# Nanobody recognition of an Mrr N-terminal domain-containing protein

The target was an Mrr N-terminal domain-containing protein from Desulfovibrio.

Target sequence: MKIPKFYDLMTPVLRVLENLGGTAPFEIIAEEIVESLEIPKEEACSLYKSCGAGATKIEHNVAYAAKYLCSYGVIEKVEPNVWTLTDKYEPGMVVTHENILDAAKERLMVRSKFGCGV

Starting nanobody, numbered sequentially like the target: QVQLVETGGGSVQAGDSLTLSCAASERVSDFFALGWYRQVPGKEREPVAALFNILDSTNYADSVEGRFTISRDNAKNTMYLRMSSLKPEDTAVYYCAAVRNLKDLDGYQYWGQGTQVTVSS

Co-folded model of the target and the binder:
């Protein structure tokens, strides 16, 4: 089984957070992702890069998934390394990178409401 | 406070090319989205181009697609708009813009002060 990419992990991060009560440390989120997706230990322990510590490939990809969910506004940090669902989250919500890009286009590719003379 | 400063505007002839730069006081990689808008006096600002931090995906207004290219250089902390095949209708004040995330916002948070582009027949 290949290590899931960030775009396959965004909804799983939301499901894990919901199941953990809405708030959790990153390490717990990553551990629950590995368990819930049944990722073999050999693959889950694979290091992303040899430099800079021991971040695994799955931890790297979960971190990017969390970053983009945060950019979308459905999660936020409440402490360093602790994530929480925001009031933009709805139970059972599915989020893909296409959803985020579509929302961005709808919100950011429109005429400005400020008009002449800001 | 984030500051965005546009440079590179000027007067050119139809068919010419021009590249606008937008220097940011923070890392351009820290924003979810970077964009360019333009405004003709008496009209609303209209979108020109956007660059999103997800896979560096881009989007362009129909009127400029194929002629304009948005890009960034993280090392120089700068965003660019390369404009080619310029037309008189591209004459406007061009603004760069940035936003950190979409949580409670329906638009860009930070704006430059603008740079004039004038395209003569």
């Amino acid at each position: 089984m290949k290590i899931p990419k960030f775009y396959d992990l965004m909804t799983p991060v939301l499901r894990v957070l919901e199941n953990l009560g809405g708030t959790a440390p990153f390490e717990i989120i990553a551990e629950e992702i590995v368990e819930s997706l049944e990722i073999p230990k050999e693959e889950a322990c694979s290091l992303y890069k040899s430099c800079g510590a021991g971040a695994t490939k799955i931890e790297h990809n979960v971190a990017y998934a969390a970053k983009y969910l945060c950019s979308y506004g459905v999660i936020e940090k409440v402490e360093p390394n602790v994530w929480t669902l925001t009031d933009k989250y709805e139970p059972g919500m599915v989020v893909t990178h296409e959803n985020i890009l579509d929302a961005a286009k709808e919100r950011l590719m429109v005429r400005s409401k400020f008009g002449c003379g800001v | 406070q984030v500051q965005l400063v546009e440079t590179g505007g000027g007067s050119v002839q139809a068919g010419d090319s021009l590249t606008l730069s937008c220097a940011a006081s923070e890392r351009v990689s820290d924003f979810f989205a970077l964009g360019w808008y333009r405004q003709v006096p008496g009209k609303e600002r209209e979108p020109v181009a956007a660059l999103f931090n997800i896979l560096d995906s881009t989007n362009y207004a129909d009127s400029v697609e194929g002629r304009f290219t948005i890009s960034r250089d993280n090392a120089k902390n700068t965003m660019y708009l390369r404009m080619s095949s310029l037309k008189p209708e591209d004459t406007a004040v061009y603004y760069c813009a940035a936003v950190r995330n979409l949580k409670d916002l329906d638009g860009y948070q930070y704006w430059g002060q603008g740079t004039q582009v004038t395209v003569s027949s």

All structures and outcomes described here were computed, and none was measured in an experiment.

## The CDRs against the target's helices

Trial 1 changed the binder's N to Q at position 53, in CDR2, and L to I at position 102, in CDR3. N53 had rested on target Y68, with a backbone hydrogen bond to it. L102 had touched target A104 and made backbone hydrogen bonds with S71 and R107.

The edited binder was predicted to bind more tightly and became the reference, the design on which further edits were made and against which they were judged. I102 kept the old contacts and added target Y72 and A103, while Q53 stayed on Y68 without the hydrogen bond. Elsewhere, binder I54 gained target H97, and binder K103 lost a salt bridge to target E76. Fuller nonpolar packing may have helped, but neither edit was tested alone.

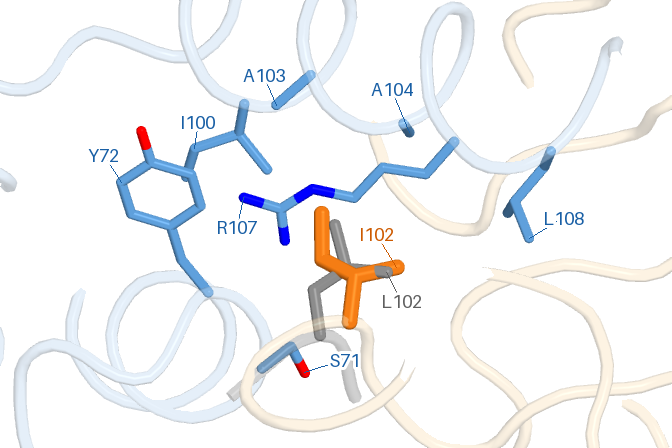
L to I at position 102 near target S71, Y72, A103 and A104, with the old side chain gray, the new one orange and target residues blue. In every panel, a dashed line is a polar contact in that particular model; a bond that most other predictions lack is treated as absent in the text.

Trial 2 made two CDR1 edits, S to A at position 29 and F to I at position 32. S29 had grazed target K67, while F32 had lain against target S71, I100 and A104. What the pair did was sharply reduce predicted binding, so the reference stood. No reliable pose emerged. Losing the broad aromatic ring seemed the likelier cause, though the edits were not separated.

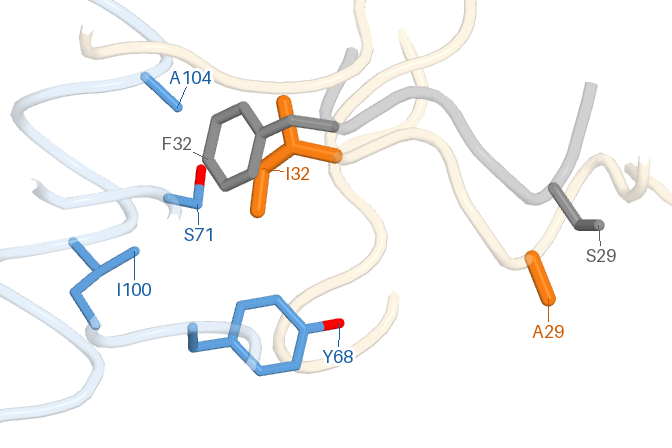
F to I at position 32 and S to A at position 29, with target Y68, S71, I100 and A104.

## CDR3 around target S71 and K88

Trial 3 changed N to K at position 101, where the asparagine had sat against target S71. With lysine installed, the binder was predicted to be far inferior. K101 only brushed target C70 and S71, and despite some new contacts nearby, binder F32 lost its packing on S71 and binder I102 its backbone hydrogen bond to it. The long, charged side chain probably unsettled the loop.

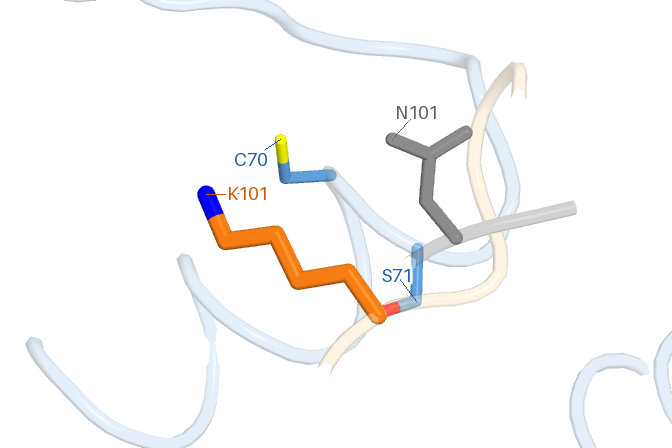
N to K at position 101, beside target C70 and S71.

Trial 4 changed D to E at position 104, which had only light contact with target K88. This variant was predicted to bind about as tightly as the reference, which was retained. E104 skimmed target K88 and R107, and binder K103 gained target C70. So peripheral a site apparently accommodated either acidic side chain.

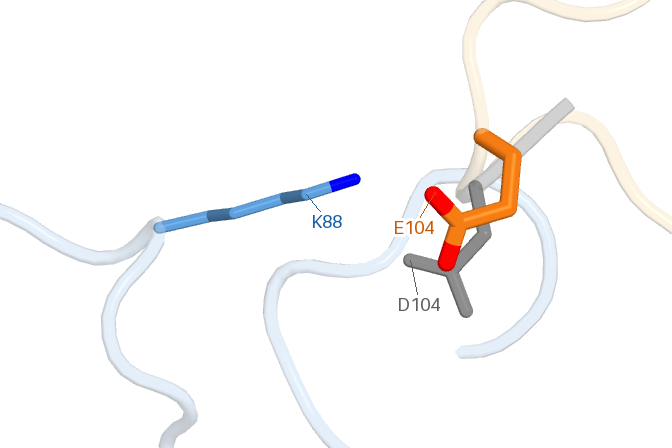
D to E at position 104, near target K88.

Trial 5 changed I to N at position 102. The isoleucine had packed against target Y72, A103 and A104, with backbone hydrogen bonds to S71 and R107. The effect was a large drop in predicted binding. N102 retained only packing on target S71, which binder F32 and N101 both lost. A polar amide was probably a poor match for this largely nonpolar patch, and without the packing the backbone may have slipped out of position.

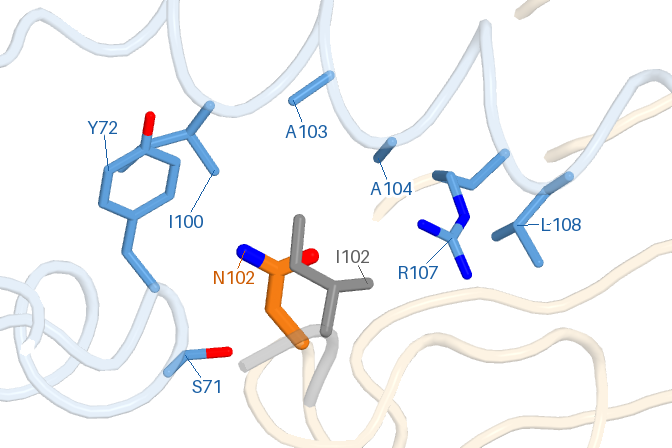
I to N at position 102, among target S71, Y72, A103, A104 and R107.

Trial 6 changed K to N at position 103, where the lysine had lain on target G73. With this edit in place, the model gave a much poorer binder. N103 made just glancing contact with target S71 and R107. Binder F32 and N101 came off target S71, and binder L55 off target F6. The lysine's long hydrocarbon stem may have helped seat the loop, since its salt bridge was already absent from the reference.

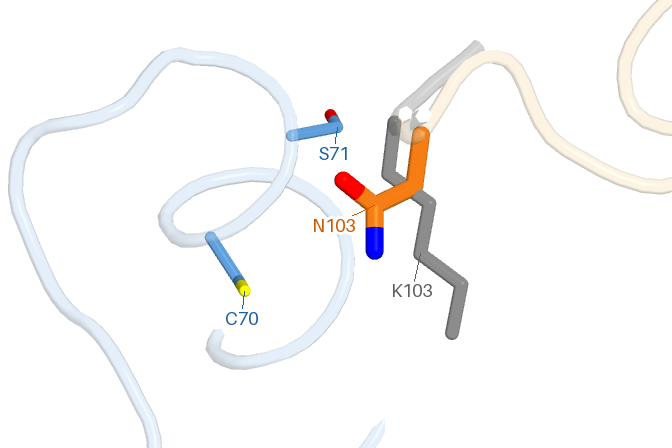
K to N at position 103 near target C70 and S71, with the old binder overlaid on the new pose.

## Aromatic and aliphatic contacts across the CDRs

Trial 7 combined F to G at position 52, in CDR2, with D to N at position 104. F52 had covered target L101, A104 and K105, whereas D104 had scarcely reached target K88. The variant was predicted to bind far more loosely and could not be placed with confidence. Glycine removed a whole ring from a helical surface, plausibly the greater loss, although the missing negative charge could have contributed.

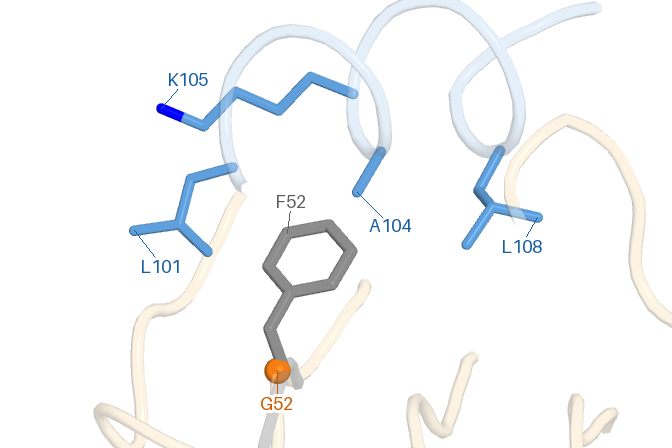
F to G at position 52, overlaid on the reference pose with target L101, A104, K105 and L108.

Trial 8 changed F to N at position 32, the residue that spanned target S71, I100 and A104. This edit alone cut predicted binding severely, leaving no dependable pose. A small polar amide presumably could not replace the ring against the target's isoleucine and alanine.

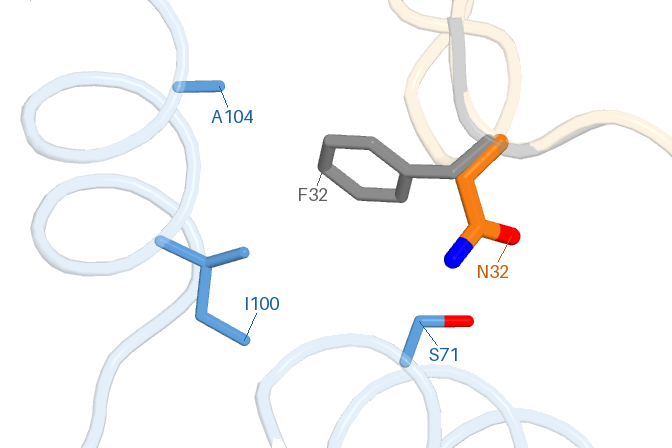
F to N at position 32, overlaid on the reference pose with target S71, I100 and A104.

Trial 9 made two CDR2 edits, A to V at position 50 and L to Q at position 55. A50 had touched target M109, and L55 target F6. Carrying both, the binder was predicted to be greatly inferior, and its placement was uncertain. Valine may have crowded the methionine, or glutamine may have suited the aromatic ring less well than leucine.

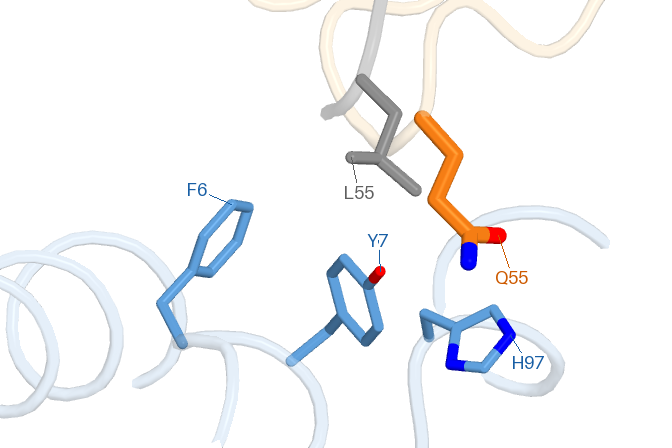
L to Q at position 55, with target F6, Y7 and H97.

Trial 10 paired I to L at position 54, in CDR2, with K to D at position 103. I54 had nestled among target F6, Y68, H97, I100 and L101, and K103 had rested on target G73. Predicted binding was far looser, with no trustworthy pose. Replacing K103 had already been costly in trial 6, so the result did not show whether leucine could serve at position 54.

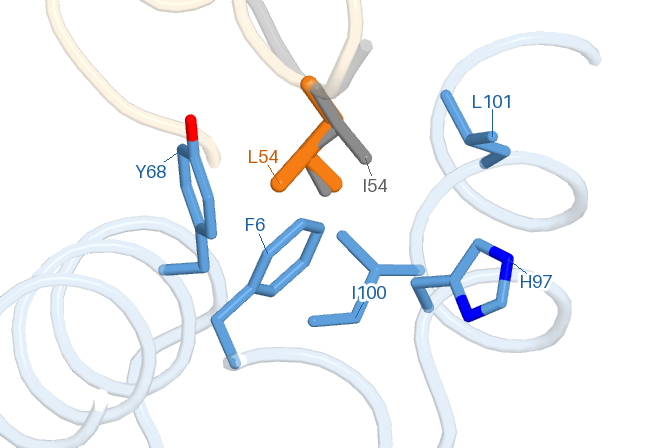
I to L at position 54, overlaid on the reference pose with target F6, Y68, H97, I100 and L101.

Trial 11 changed I to N at position 54 and D to S at position 106, in CDR3. I54 had occupied the mostly hydrophobic cluster around target F6 and Y68, while D106 had no persistent target contact. Together the edits greatly reduced predicted binding, and no clear pose formed. Burying a polar amide in that cluster was the likelier penalty, though it was not isolated.

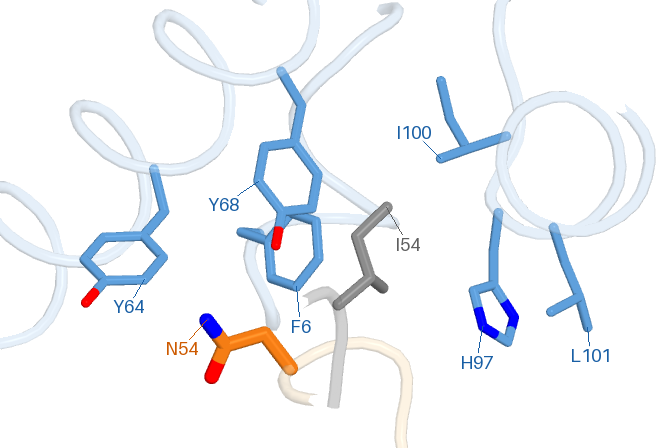
I to N at position 54, with target F6, Y64, Y68, H97, I100 and L101.

Trial 12 changed Y to S at position 108, in CDR3, where the tyrosine had leaned on target L108. With serine installed, the binder was expected to be much weaker, and its pose was unresolved. Serine was probably too short to cover the leucine, and the ring may also have supported CDR3 itself.

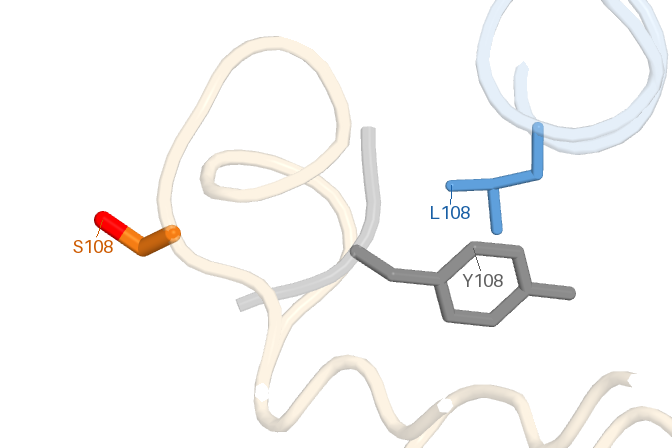
Y to S at position 108, overlaid on the reference pose beside target L108.

Trial 13 combined F to V at position 32 with L to H at position 55. F32 had contacted target S71, I100 and A104, and L55 target F6. The variant was predicted to bind far less tightly and had no convincing pose. Valine offered less surface than phenylalanine, and histidine was more polar than leucine, so either could have been responsible. The reference still carried only the edits of trial 1.

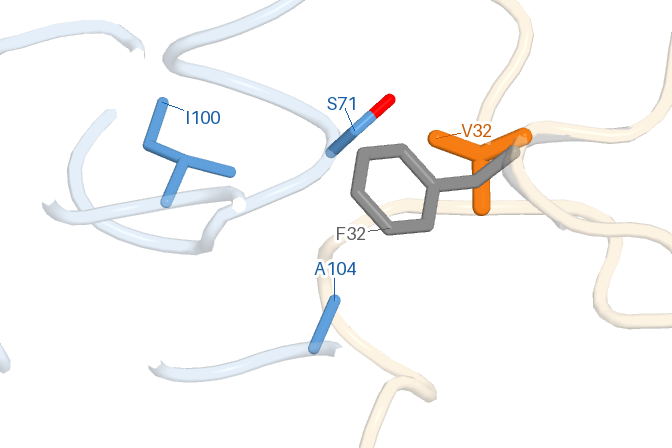
F to V at position 32, overlaid on the reference pose with target S71, I100 and A104.

## The flanks of CDR3 and the neighboring loops

Trial 14 changed V to T at position 99, early in CDR3, where the valine had packed against target L108. The edit boosted predicted binding, and this design became the reference. T99 made only faint contact with that leucine, so the contacts did not explain the gain. Threonine kept valine's branched shape while adding a hydroxyl, which may have suited a partly exposed site.

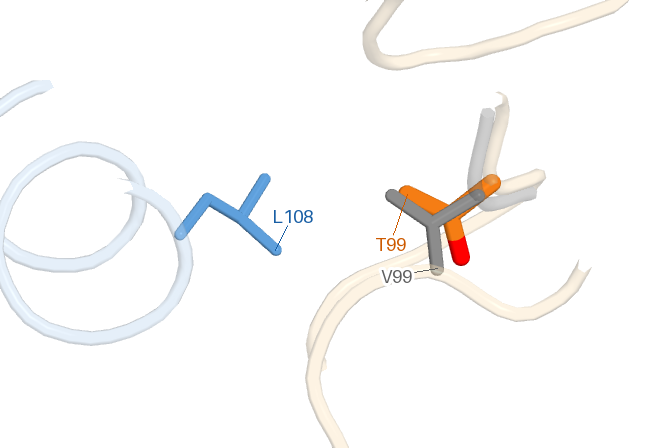
V to T at position 99, beside target L108.

Trial 15 changed F to Y at position 32 and I to K at position 54. Both original residues had touched target I100, with F32 also reaching S71 and A104, and I54 reaching F6, Y68, H97 and L101. With these installed, the binder was predicted to be far inferior, and no pose was credible. Each edit brought a polar or charged group into largely nonpolar packing, and either might have disrupted it.

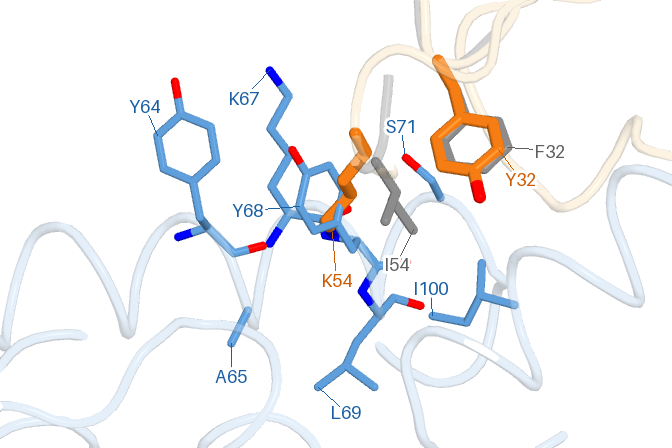
I to K at position 54 and F to Y at position 32, overlaid on the reference pose with target residues including K67, Y68, S71 and I100.

Trial 16 changed Q to D at position 109, a CDR3 residue with no lasting target contact. Predicted binding was about the same, and the reference was kept. D109 likewise stayed clear of the target, which probably explained the tolerance, although binder F52 lost contact with target K105.

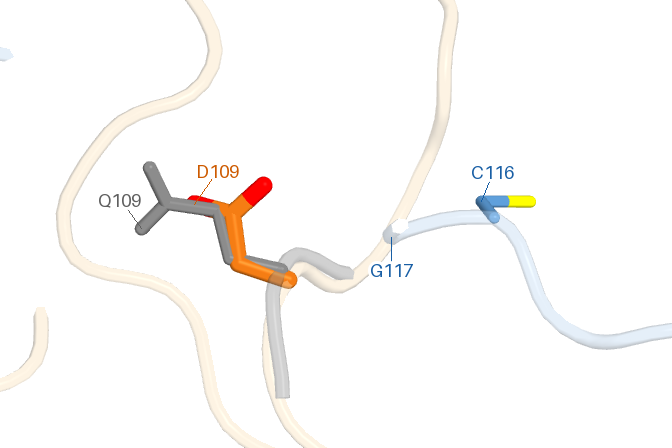
Q to D at position 109, with target C116 and G117.

Trial 17 changed N to K at position 59, in CDR2, which had packed against target K105 and M109. What this did was lower predicted binding steeply. K59 touched the same two residues. At target R107, binder G107 gained a backbone hydrogen bond and binder L105 lost its packing. These shifts hardly accounted for the drop, but repulsion between the new lysine and target K105 was a plausible cause.

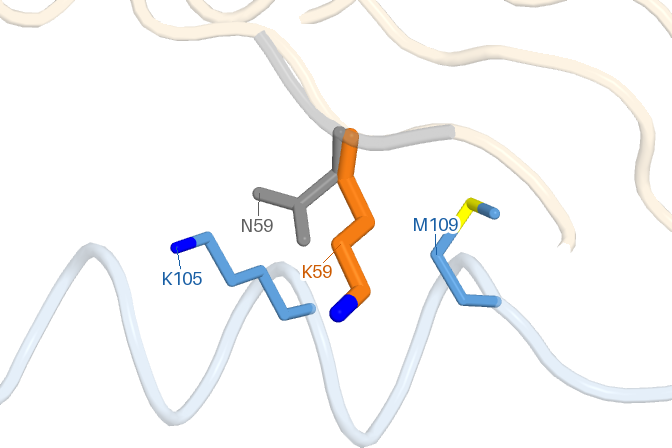
N to K at position 59, beside target K105 and M109.

Trial 18 changed only F to Y at position 32, where the ring had lain on target S71, I100 and A104. With tyrosine there, the binder was predicted to be far inferior and lacked a reliable pose. The added hydroxyl may have found neither room nor a hydrogen-bond partner. This edit alone could therefore have explained trial 15, leaving the effect of lysine at position 54 unknown.

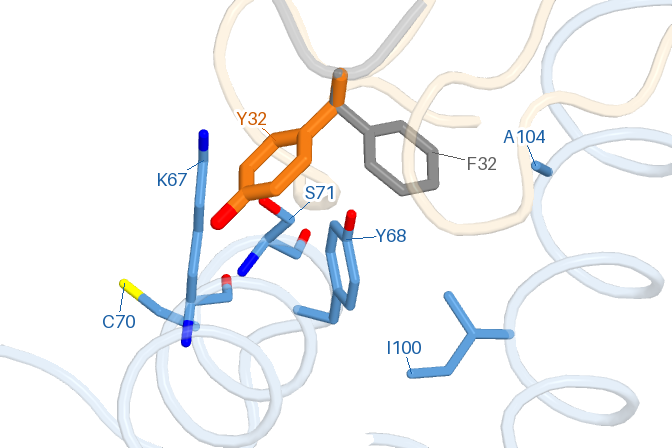
F to Y at position 32, overlaid on the reference pose with target K67, Y68, C70, S71, I100 and A104.

## The interface as a whole

The best design came from trial 14 and carried N to Q at position 53, V to T at position 99 and L to I at position 102. It was predicted to bind far better than the starting nanobody, with moderate confidence in the modelled interface.

Final sequence: QVQLVETGGGSVQAGDSLTLSCAASERVSDFFALGWYRQVPGKEREPVAALFQILDSTNYADSVEGRFTISRDNAKNTMYLRMSSLKPEDTAVYYCAATRNIKDLDGYQYWGQGTQVTVSS

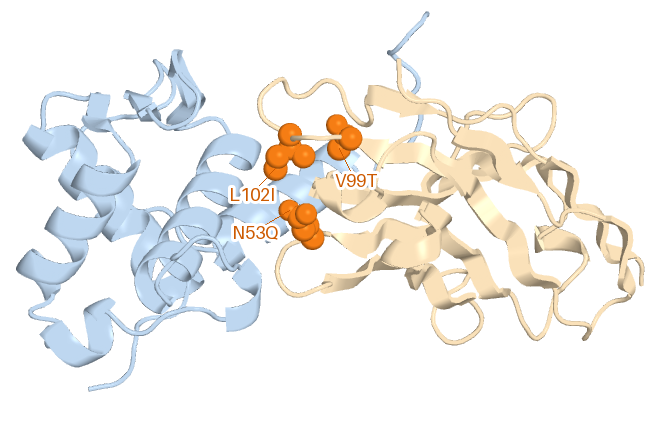
The final complex, with the target pale blue, the binder pale orange and the side chains that differ from the start as orange spheres.

The predictions favored closely fitted nonpolar side chains against the target's helices. Single edits supported phenylalanine at binder position 32, isoleucine at 102 and tyrosine at 108. Binder F52, I54 and L55 also appeared worth keeping, though they were changed only in pairs of edits. Beneath the loops, the unedited framework residues Y37, R45, E46 and P47 held the target stretch from L108 to F114, including a salt bridge from binder E46 to target R111.

Among the binder's polar positions, the predictions favored asparagine at 59 and 101, lysine at 103 and threonine at 99, while glutamate at 104 and aspartate at 109 made little difference. They argued against shrinking the aromatic contacts, adding polarity at 32 or 102, placing lysine at 59 or 101, and disturbing the CDR3 backbone's hold on target S71.